User: A tryptophan sits in a loop beside a helical patch of my target, a cyclic nucleotide-binding domain-containing protein from Echinostomatoidea, possibly just one domain of it.

Target: MNGAVLKEYDYEPENNDNNTLYKAGKPSFTATLILQGHILVELSAEQLQFEAGAFMFFGETIFASINNLLPKLPLNWNITELLEIVGDAISFVPDYTVTLQSTVQCLEITGEHYLVARYLTECIMREPSPDTNAWLGQSNYFLEAWEARHNTNIGTAVKTNHFQRELVDPTVHDDP

Starting nanobody: EVQLVESGGGLVQAGGSLRLSCVASGIDIGNNYMAWYRQPPGNERDWVATISRRASIYADSVKGRFTVSRDNAKNTLYLQMNSLEPEDTATYYCWDIDDSIWGQGTLVTVSS

Computed backbone of the complex, before any changes:
């Protein structure tokens, strides 16, 4: 199951509500990787803003929460049970606002799709005794690169030229 | 210093009941994901129940007989075990999922 969806958002200069990908203080259920286009990021508490583009990643908090929790869960739950018990982990409240400045292409994934995909992956990759192994030693094997490189709390005040990097591919990095 | 201490285990006849307690110190477990596991003699740990802020779920083998609950004022997790069977004999552990902390375990023996 691929939960990531390619989306294209048209810039609508007459309708600011349609240009908002994230609003500070408003819950969101979606992580977004920018592939092309220009956005404005506003950090309300710091009263700072900067333009950015390709390879900016938002909503990584959802991934971090799921990745920390998932290895500690038994792997014999059905999807309804999974969502019932951990539904709090599939959303976040951003402390930033992100608005379009041009047409933007991005990859979007919901916390629900990510949770289900990760849970199914753990079930498929495990030996026949999933409860013992699923919870003692599983690591965040393909999401950590995104979290380490796109932690917005680290690089918020710097204008960067992300368009000089050629890559659409997600960067894998286990940054300690 | 953070720890979880289980108590309430003991010897009980089949059909009987026990209530296990898990008292947390050094942390507040009020909104944490918490679980009970059990380890039968000579076997692997088996999941029993999990409680979140929103819900509780149970292994099929204990559903309807066991109830997990907590008392946030006492910082304590409970497992009410009814209609006990000899197959329920195990060391029972509480597990704080959020903080990755296991308790020491409390032994439950169910005799026929």
């Amino acid at each position: 199951m691929n939960g990531a969806v390619l989306k294209e958002y048209d810039y609508e200069p007459e309708n600011n509500d349609n240009n908002t990908l994230y609003k500070a203080g408003k819950p969101s259920f979606t992580a977004t990787l920018i592939l092309q286009g220009h956005i404005l990021v506003e950090l309300s508490a710091e009263q700072l803003q900067f333009e950015a583009g390709a390879f900016m990643f938002f909503g990584e908090t959802i991934f971090a929460s799921i990745n920390n929790l998932l290895p500690k869960l038994p792997l014999n739950w059905n999807i309804t049970e999974l969502l019932e018990i951990v539904g709090d982990a599939i959303s976040f409240v951003p402390d930033y606002t992100v608005t379009l400045q041009s047409t933007v292409q991005c990859l979007e994934i919901t916390g629900e799709h990510y949770l289900v995909a990760r849970y199914l992956t753990e079930c498929i990759m495990r030996e026949p005794s999933p409860d013992t192994n699923a919870w003692l030693g599983q690591s965040n094997y393909f999401l950590e690169a995104w979290e380490a490189r796109h932690n917005t709390n680290i690089g918020t005040a710097v204008k960067t030229n992300h368009f000089q990097r050629e890559l659409v591919d997600p960067t894998v990095h286990d940054d300690p | 210093e953070v720890q979880l201490v289980e108590s309430g285990g003991g010897l009980v006849q089949a059909g009987g009941s026990l209530r296990l307690s898990c008292v947390a110190s050094g942390i507040d477990i009020g909104n944490n994901y918490m679980a009970w596991y059990r380890q039968p003699p000579g076997n692997e740990r088996d999941w029993v129940a999990t409680i979140s802020r929103r819900a509780s779920i149970y292994a099929d083998s204990v559903k309807g007989r066991f109830t997990v609950s907590r008392d946030n004022a006492k910082n304590t997790l409970y497992l009410q075990m009814n209609s006990l069977e000899p197959e329920d004999t195990a060391t029972y552990y509480c597990w704080d999922i959020d903080d990755s902390i296991w308790g020491q375990g409390t032994l439950v023996t169910v005799s026929s």

Numbering sequentially along each chain, how do they meet?

Reply: The binder's framework Trp47 rests against that tryptophan, Trp77. CDR2 covers the target's Glu81 to Asp88, CDR1 reaches Leu69 and Val86, and CDR3 meets Lys72. All structures and binding effects here are computed estimates that await experimental confirmation. Each step is compared with the parent, the best design so far.

User: Will p.Ser52Glu let the binder engage the target more strongly?

Reply: No, less strongly, by prediction. Ser52 in CDR2 lies against the target's Ile85 and hydrogen-bonds to its backbone. The variant has no reliable pose, perhaps because a longer, charged side chain cannot replace that close-fitting hydroxyl.

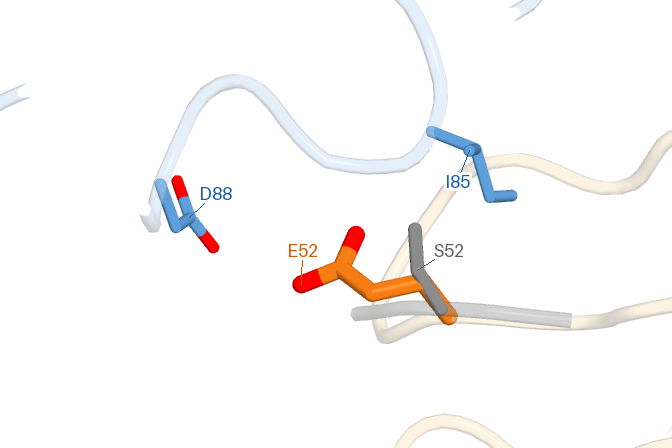
Position 52 in p.Ser52Glu, overlaid on the parent's pose, with the old side chain gray, the new orange, and target Ile85 and Asp88 blue. Only one of the repeated predictions is pictured each time, with dashes for its possible hydrogen bonds; the text goes by what most predictions agree on, which may be fewer bonds.

User: Is p.Ser100Tyr likely to make the binder stickier?

Reply: No, likely less sticky. Ser100 in CDR3 hydrogen-bonds to the target's Lys72. Tyrosine holds its hydroxyl much farther out, which may spoil that bond, though its placement is uncertain.

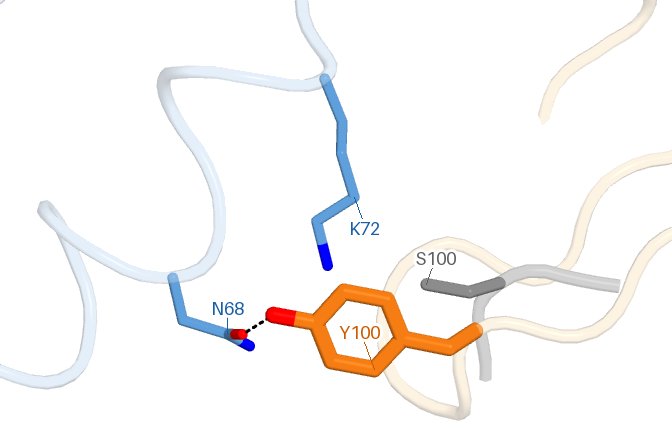
The p.Ser100Tyr edit with target Asn68 and Lys72.

User: What is the expected outcome of p.Ile97Gly?

Reply: Probably diminished binding. Ile97 in CDR3 holds the target's Lys72 through packing and a backbone hydrogen bond. Glycine removes the side chain and may loosen the loop; no dependable pose emerges.

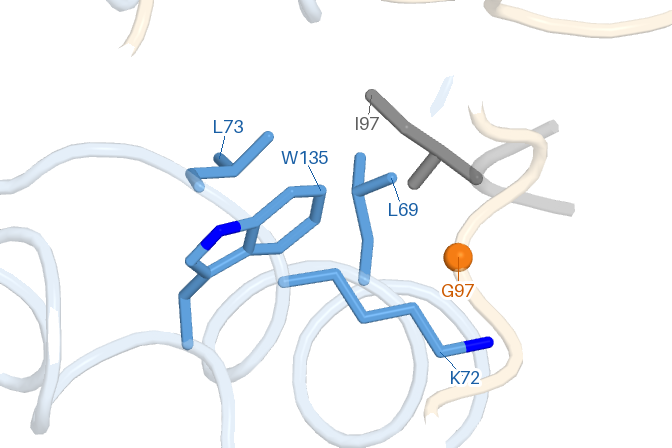
The p.Ile97Gly edit, overlaid on the parent's pose, near target Leu69, Lys72 and Leu73.

User: Might the p.Ala55Leu variant bind more poorly?

Reply: Yes, poorer binding is expected. Ala55 in CDR2 already touches the target's Glu84, so leucine may crowd it, but the variant's contacts are unresolved.

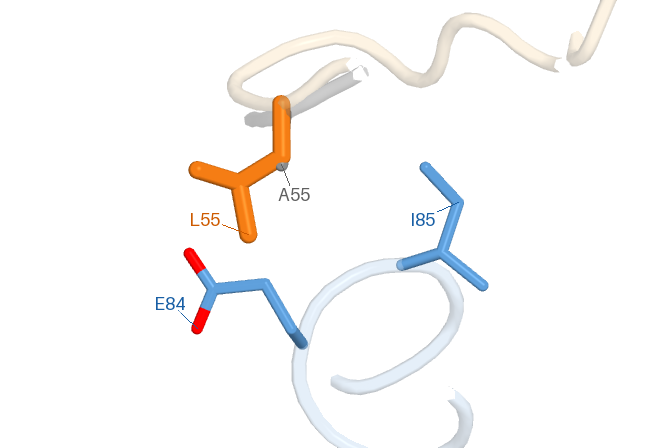
The p.Ala55Leu edit, overlaid on the parent's pose, beside target Glu84 and Ile85.

User: Will p.Tyr33Trp/p.Ile57Phe/p.Ile97Ser strengthen engagement?

Reply: No, it is predicted to weaken. In the parent, Tyr33 meets the target's Leu69 and Val86, Ile57 meets Trp77, Glu81 and Ile85, and Ile97 meets Lys72. All three packing sites change together and the pose becomes uncertain, so no single edit takes the blame.

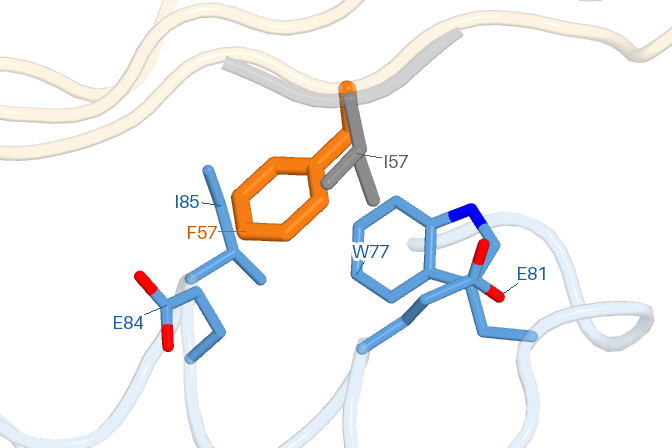
The p.Ile57Phe edit, overlaid on the parent's pose, with target Trp77, Glu81 and Ile85.

User: Is p.Tyr33Met/p.Ala55Tyr/p.Ser56Trp likely to be stickier?

Reply: No, likely less sticky. The binder trades its ring against the target's Leu69 and Val86 for a flexible chain, and gains two rings where small residues border Glu84 and Ile85. Crowding is plausible, but no trustworthy pose separates the effects.

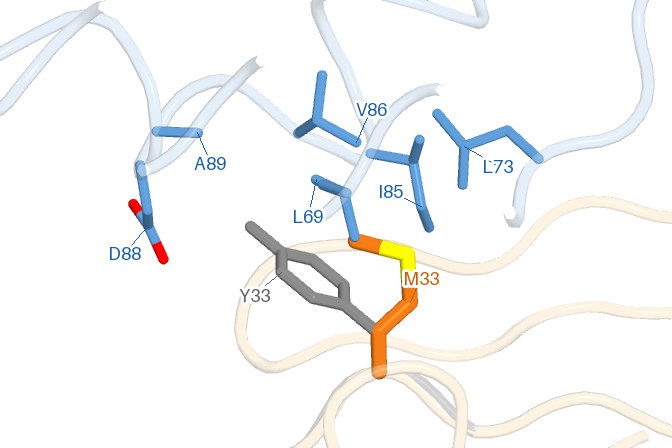
The p.Tyr33Met edit, overlaid on the parent's pose, near target Leu69, Ile85 and Val86.

User: What should I expect from p.Ser52Trp?

Reply: Probably diminished binding. Tryptophan, like glutamate, leaves the pose unsettled, suggesting that the spot against the target's Ile85 backbone suits a small hydrogen-bonding residue.

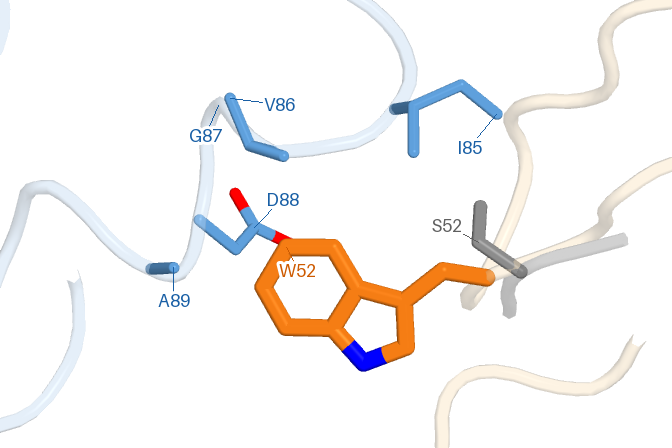
The p.Ser52Trp edit with target Ile85 through Ala89.

User: Might p.Tyr33Ile bind more poorly?

Reply: No; it should bind better. Tyr33 in CDR1 touches the target's Leu69 and Val86, whereas isoleucine touches Leu69 and Ile85. A compact, branched side chain may nest better among these aliphatic residues. The binder's Arg54 also shifts its packing from Asp88 to Glu84. This becomes the parent.

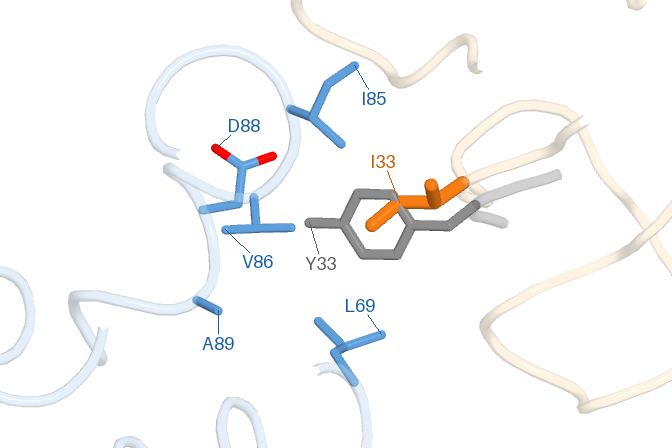
The p.Tyr33Ile edit among target Leu69, Ile85 and Val86.

User: Will p.Ile57Phe alone let it engage more strongly?

Reply: No, far less strongly, according to the prediction. Ile57 in CDR2 fits against the target's Trp77, Glu81 and Ile85. Phenylalanine is also hydrophobic yet yields no convincing pose, so its broad, rigid ring is probably the wrong shape.

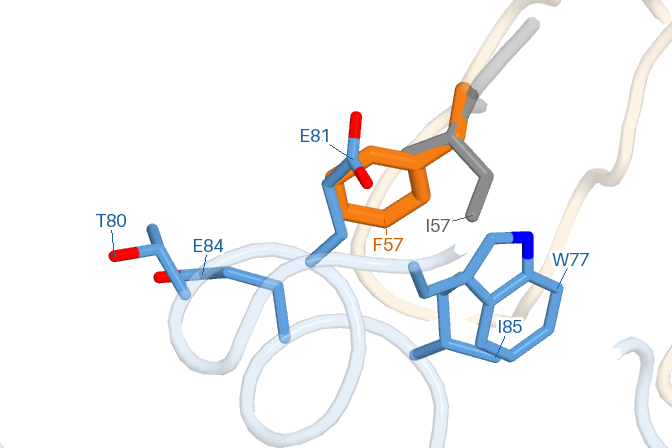
The p.Ile57Phe edit beside target Trp77, Glu81 and Ile85.

User: Is p.Asp98Ala likely to add stickiness?

Reply: No, it likely reduces it. Asp98 in CDR3 only grazes the target's Leu69 and Lys72. Alanine gains a backbone hydrogen bond to Lys72, the binder's Ile97 reaches Leu69, and its Arg54 swings from Glu84 back to Asp88. These contacts do not explain the decline; losing negative charge near the lysine might.

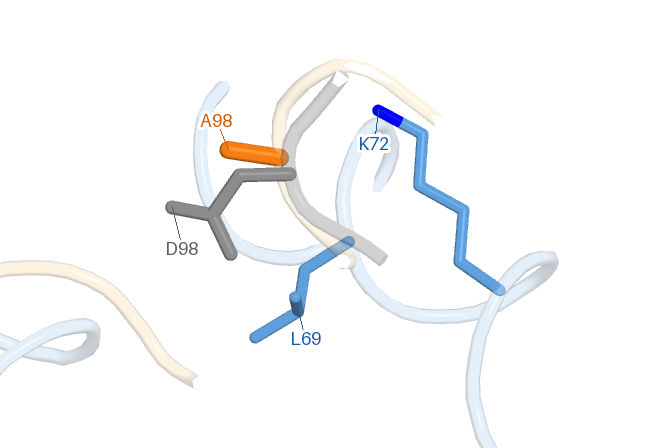
The p.Asp98Ala edit near target Leu69 and Lys72.

User: What is the expected outcome of p.Ser100Arg?

Reply: Probably greatly diminished binding. Serine's hydrogen-bond partner is the target's positively charged Lys72, which arginine may repel. The variant cannot be placed reliably.

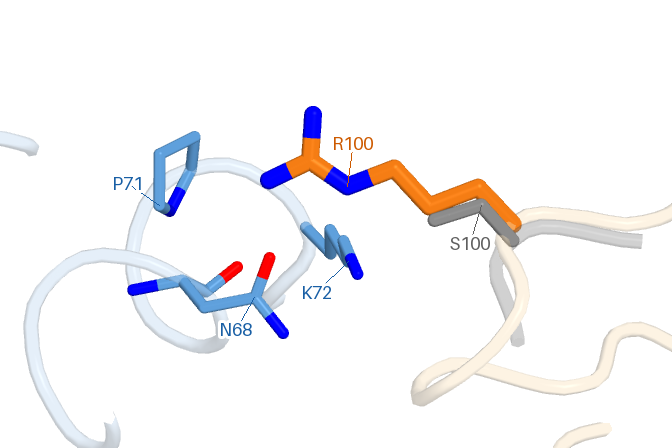
The p.Ser100Arg edit, overlaid on the parent's pose, near target Asn68, Pro71 and Lys72.

User: Might p.Ala55Gly bind more poorly?

Reply: No; it should bind much better. Alanine presses on the target's Glu84, while glycine merely brushes Glu84 and Ile85. The neighbours gain: the binder's Arg54 hydrogen-bonds to the Leu83 backbone and packs against Asp88, and its Ile57 reaches Glu84. Removing the methyl group may let CDR2 settle closer. This is the new parent.

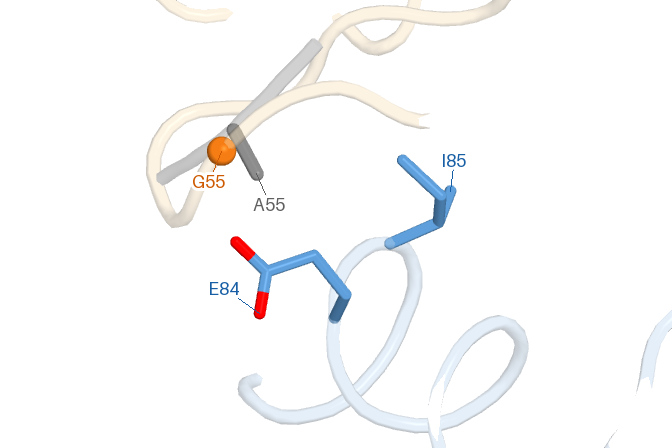
The p.Ala55Gly edit beside target Glu84 and Ile85.

User: Will p.Asp98Asn strengthen engagement?

Reply: No, weaker engagement is predicted. Where aspartate skims the target's Leu69 and Lys72, asparagine forms a backbone hydrogen bond to Lys72, but the binder's Ile97 loses its own. Both alanine and this similarly sized amide fall short, suggesting that the charge matters.

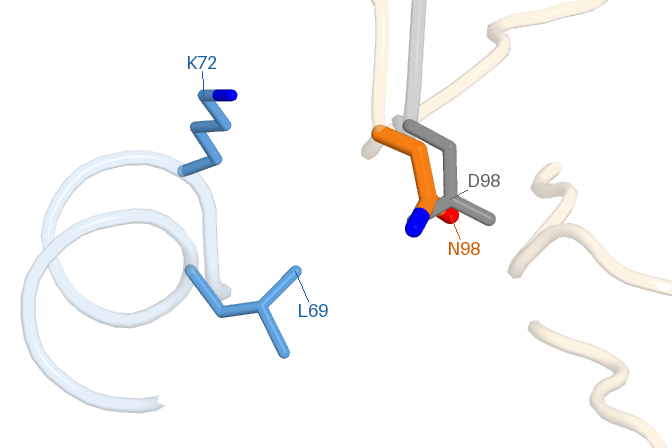
The p.Asp98Asn edit with target Leu69 and Lys72.

User: Is p.Ser56Ala/p.Ile57Leu/p.Ser100Asp likely to be stickier?

Reply: Yes, likely stickier. Position 56 stays peripheral, and Leu57 keeps the target's Trp77, Glu81 and Ile85 while releasing Glu84. Asp100 packs against Lys72 in place of serine's hydrogen bond, possibly helped by opposite charge. The binder's Trp95 also reaches Lys72 and its Asp98 backbone bonds to Asn68, although its Lys63 loses a salt bridge to Glu81. Credit cannot be divided, and all three edits enter the parent.

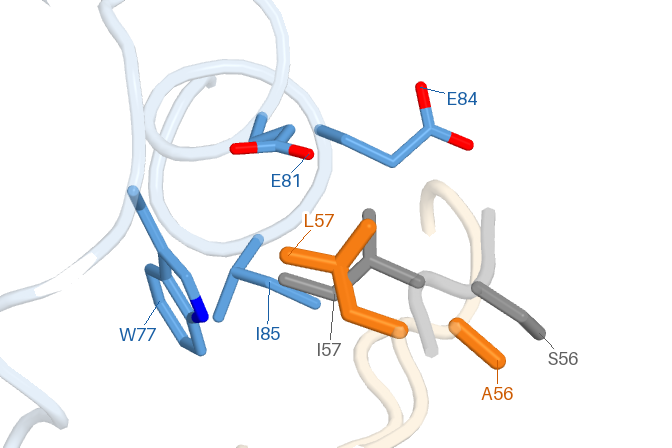
The p.Ser56Ala/p.Ile57Leu edits with target Trp77, Glu81, Glu84 and Ile85.

User: What should I expect from p.Trp95Val?

Reply: Probably much diminished binding. Trp95 in CDR3 lies against the target's Lys72, and an aromatic face suits lysine's long chain and charge. Valine, apparently too short, keeps no lasting target contact.

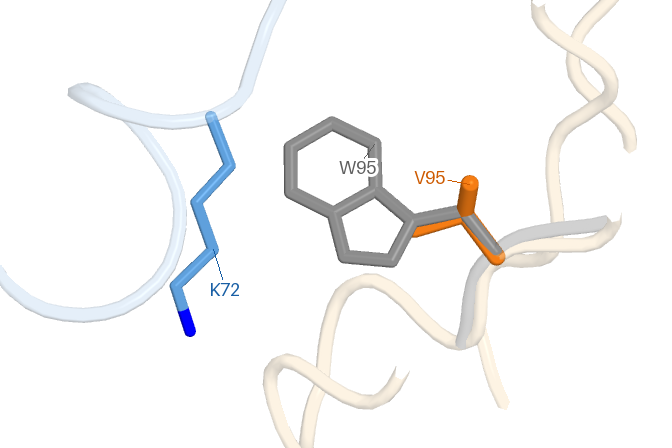
The p.Trp95Val edit near target Lys72.

User: Might p.Thr50Tyr/p.Trp95Asp/p.Asp98Phe bind more poorly?

Reply: Yes, far poorer binding is expected. In the parent, Thr50 tucks against the target's Trp77 and Ile85, Trp95 against Lys72, and Asp98 bonds to Asn68. No credible pose remains. Losing the tryptophan and the aspartate echoes earlier setbacks, but tyrosine's share is unknown.

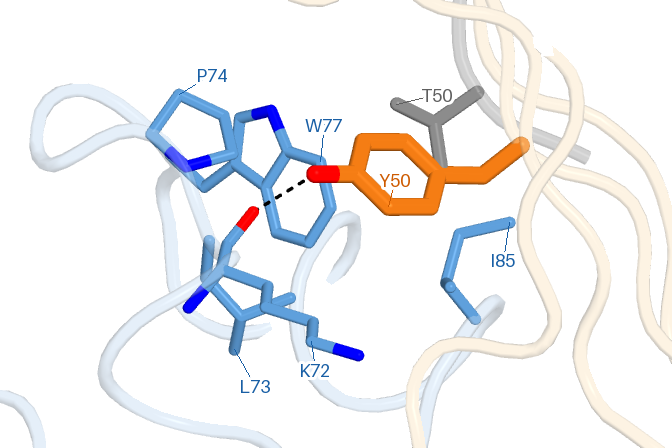
The p.Thr50Tyr edit near target Pro74, Trp77 and Ile85.

User: Will p.Ile33Met/p.Arg54Met/p.Gly55Asn let it engage more strongly?

Reply: No, far less strongly, as modelled. Met33 keeps the parent's contacts with the target's Leu69, Ile85 and Val86. Met54 only packs against Asp88, giving up arginine's salt bridge there, its bond to the Leu83 backbone and its contacts with Glu84 and Gly87. Asn55 presses on Glu84, and the binder's Ser52 loses a bond to that residue's backbone. The CDR2 edits seem the likelier cause, though neither is isolated.

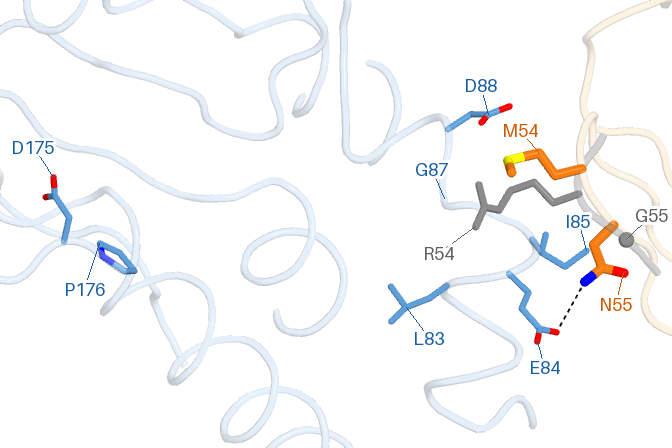
The p.Arg54Met/p.Gly55Asn edits with target Leu83, Glu84, Gly87 and Asp88.

User: Which design comes out best overall?

Reply: The one carrying p.Tyr33Ile/p.Ala55Gly/p.Ser56Ala/p.Ile57Leu/p.Ser100Asp. It is predicted to bind far better than the start, with moderate confidence in its interface.

Final nanobody: EVQLVESGGGLVQAGGSLRLSCVASGIDIGNNIMAWYRQPPGNERDWVATISRRGALYADSVKGRFTVSRDNAKNTLYLQMNSLEPEDTATYYCWDIDDDIWGQGTLVTVSS

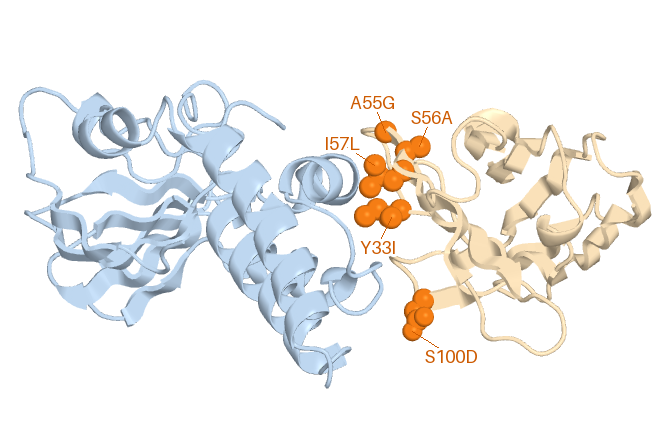
The final complex, with the target pale blue, the binder pale orange and side chains that differ from the start as orange spheres.

User: So what does this target want from a binder?

Reply: The predictions favor aliphatic side chains on its hydrophobic patch: the binder's Ile33 against Leu69, Ile85 and Val86, and Leu57 or Ile57 against Trp77 and Ile85, alongside the retained Trp47 and Thr50. They favor a close-fitting CDR2, with Ser52 bonding to the target's backbone, Gly55 leaving room at Glu84, and Arg53 and Arg54 pairing with Asp88, though neither arginine is tested alone. Around the target's Lys72, they favor the binder's Trp95 and Ile97 for packing, an acidic Asp98, and serine or aspartate at 100.

On the binder, they argue against bulk at 52 and 55, phenylalanine at 57, trimming 95 or 97, neutralizing 98, and large or positive side chains at 100.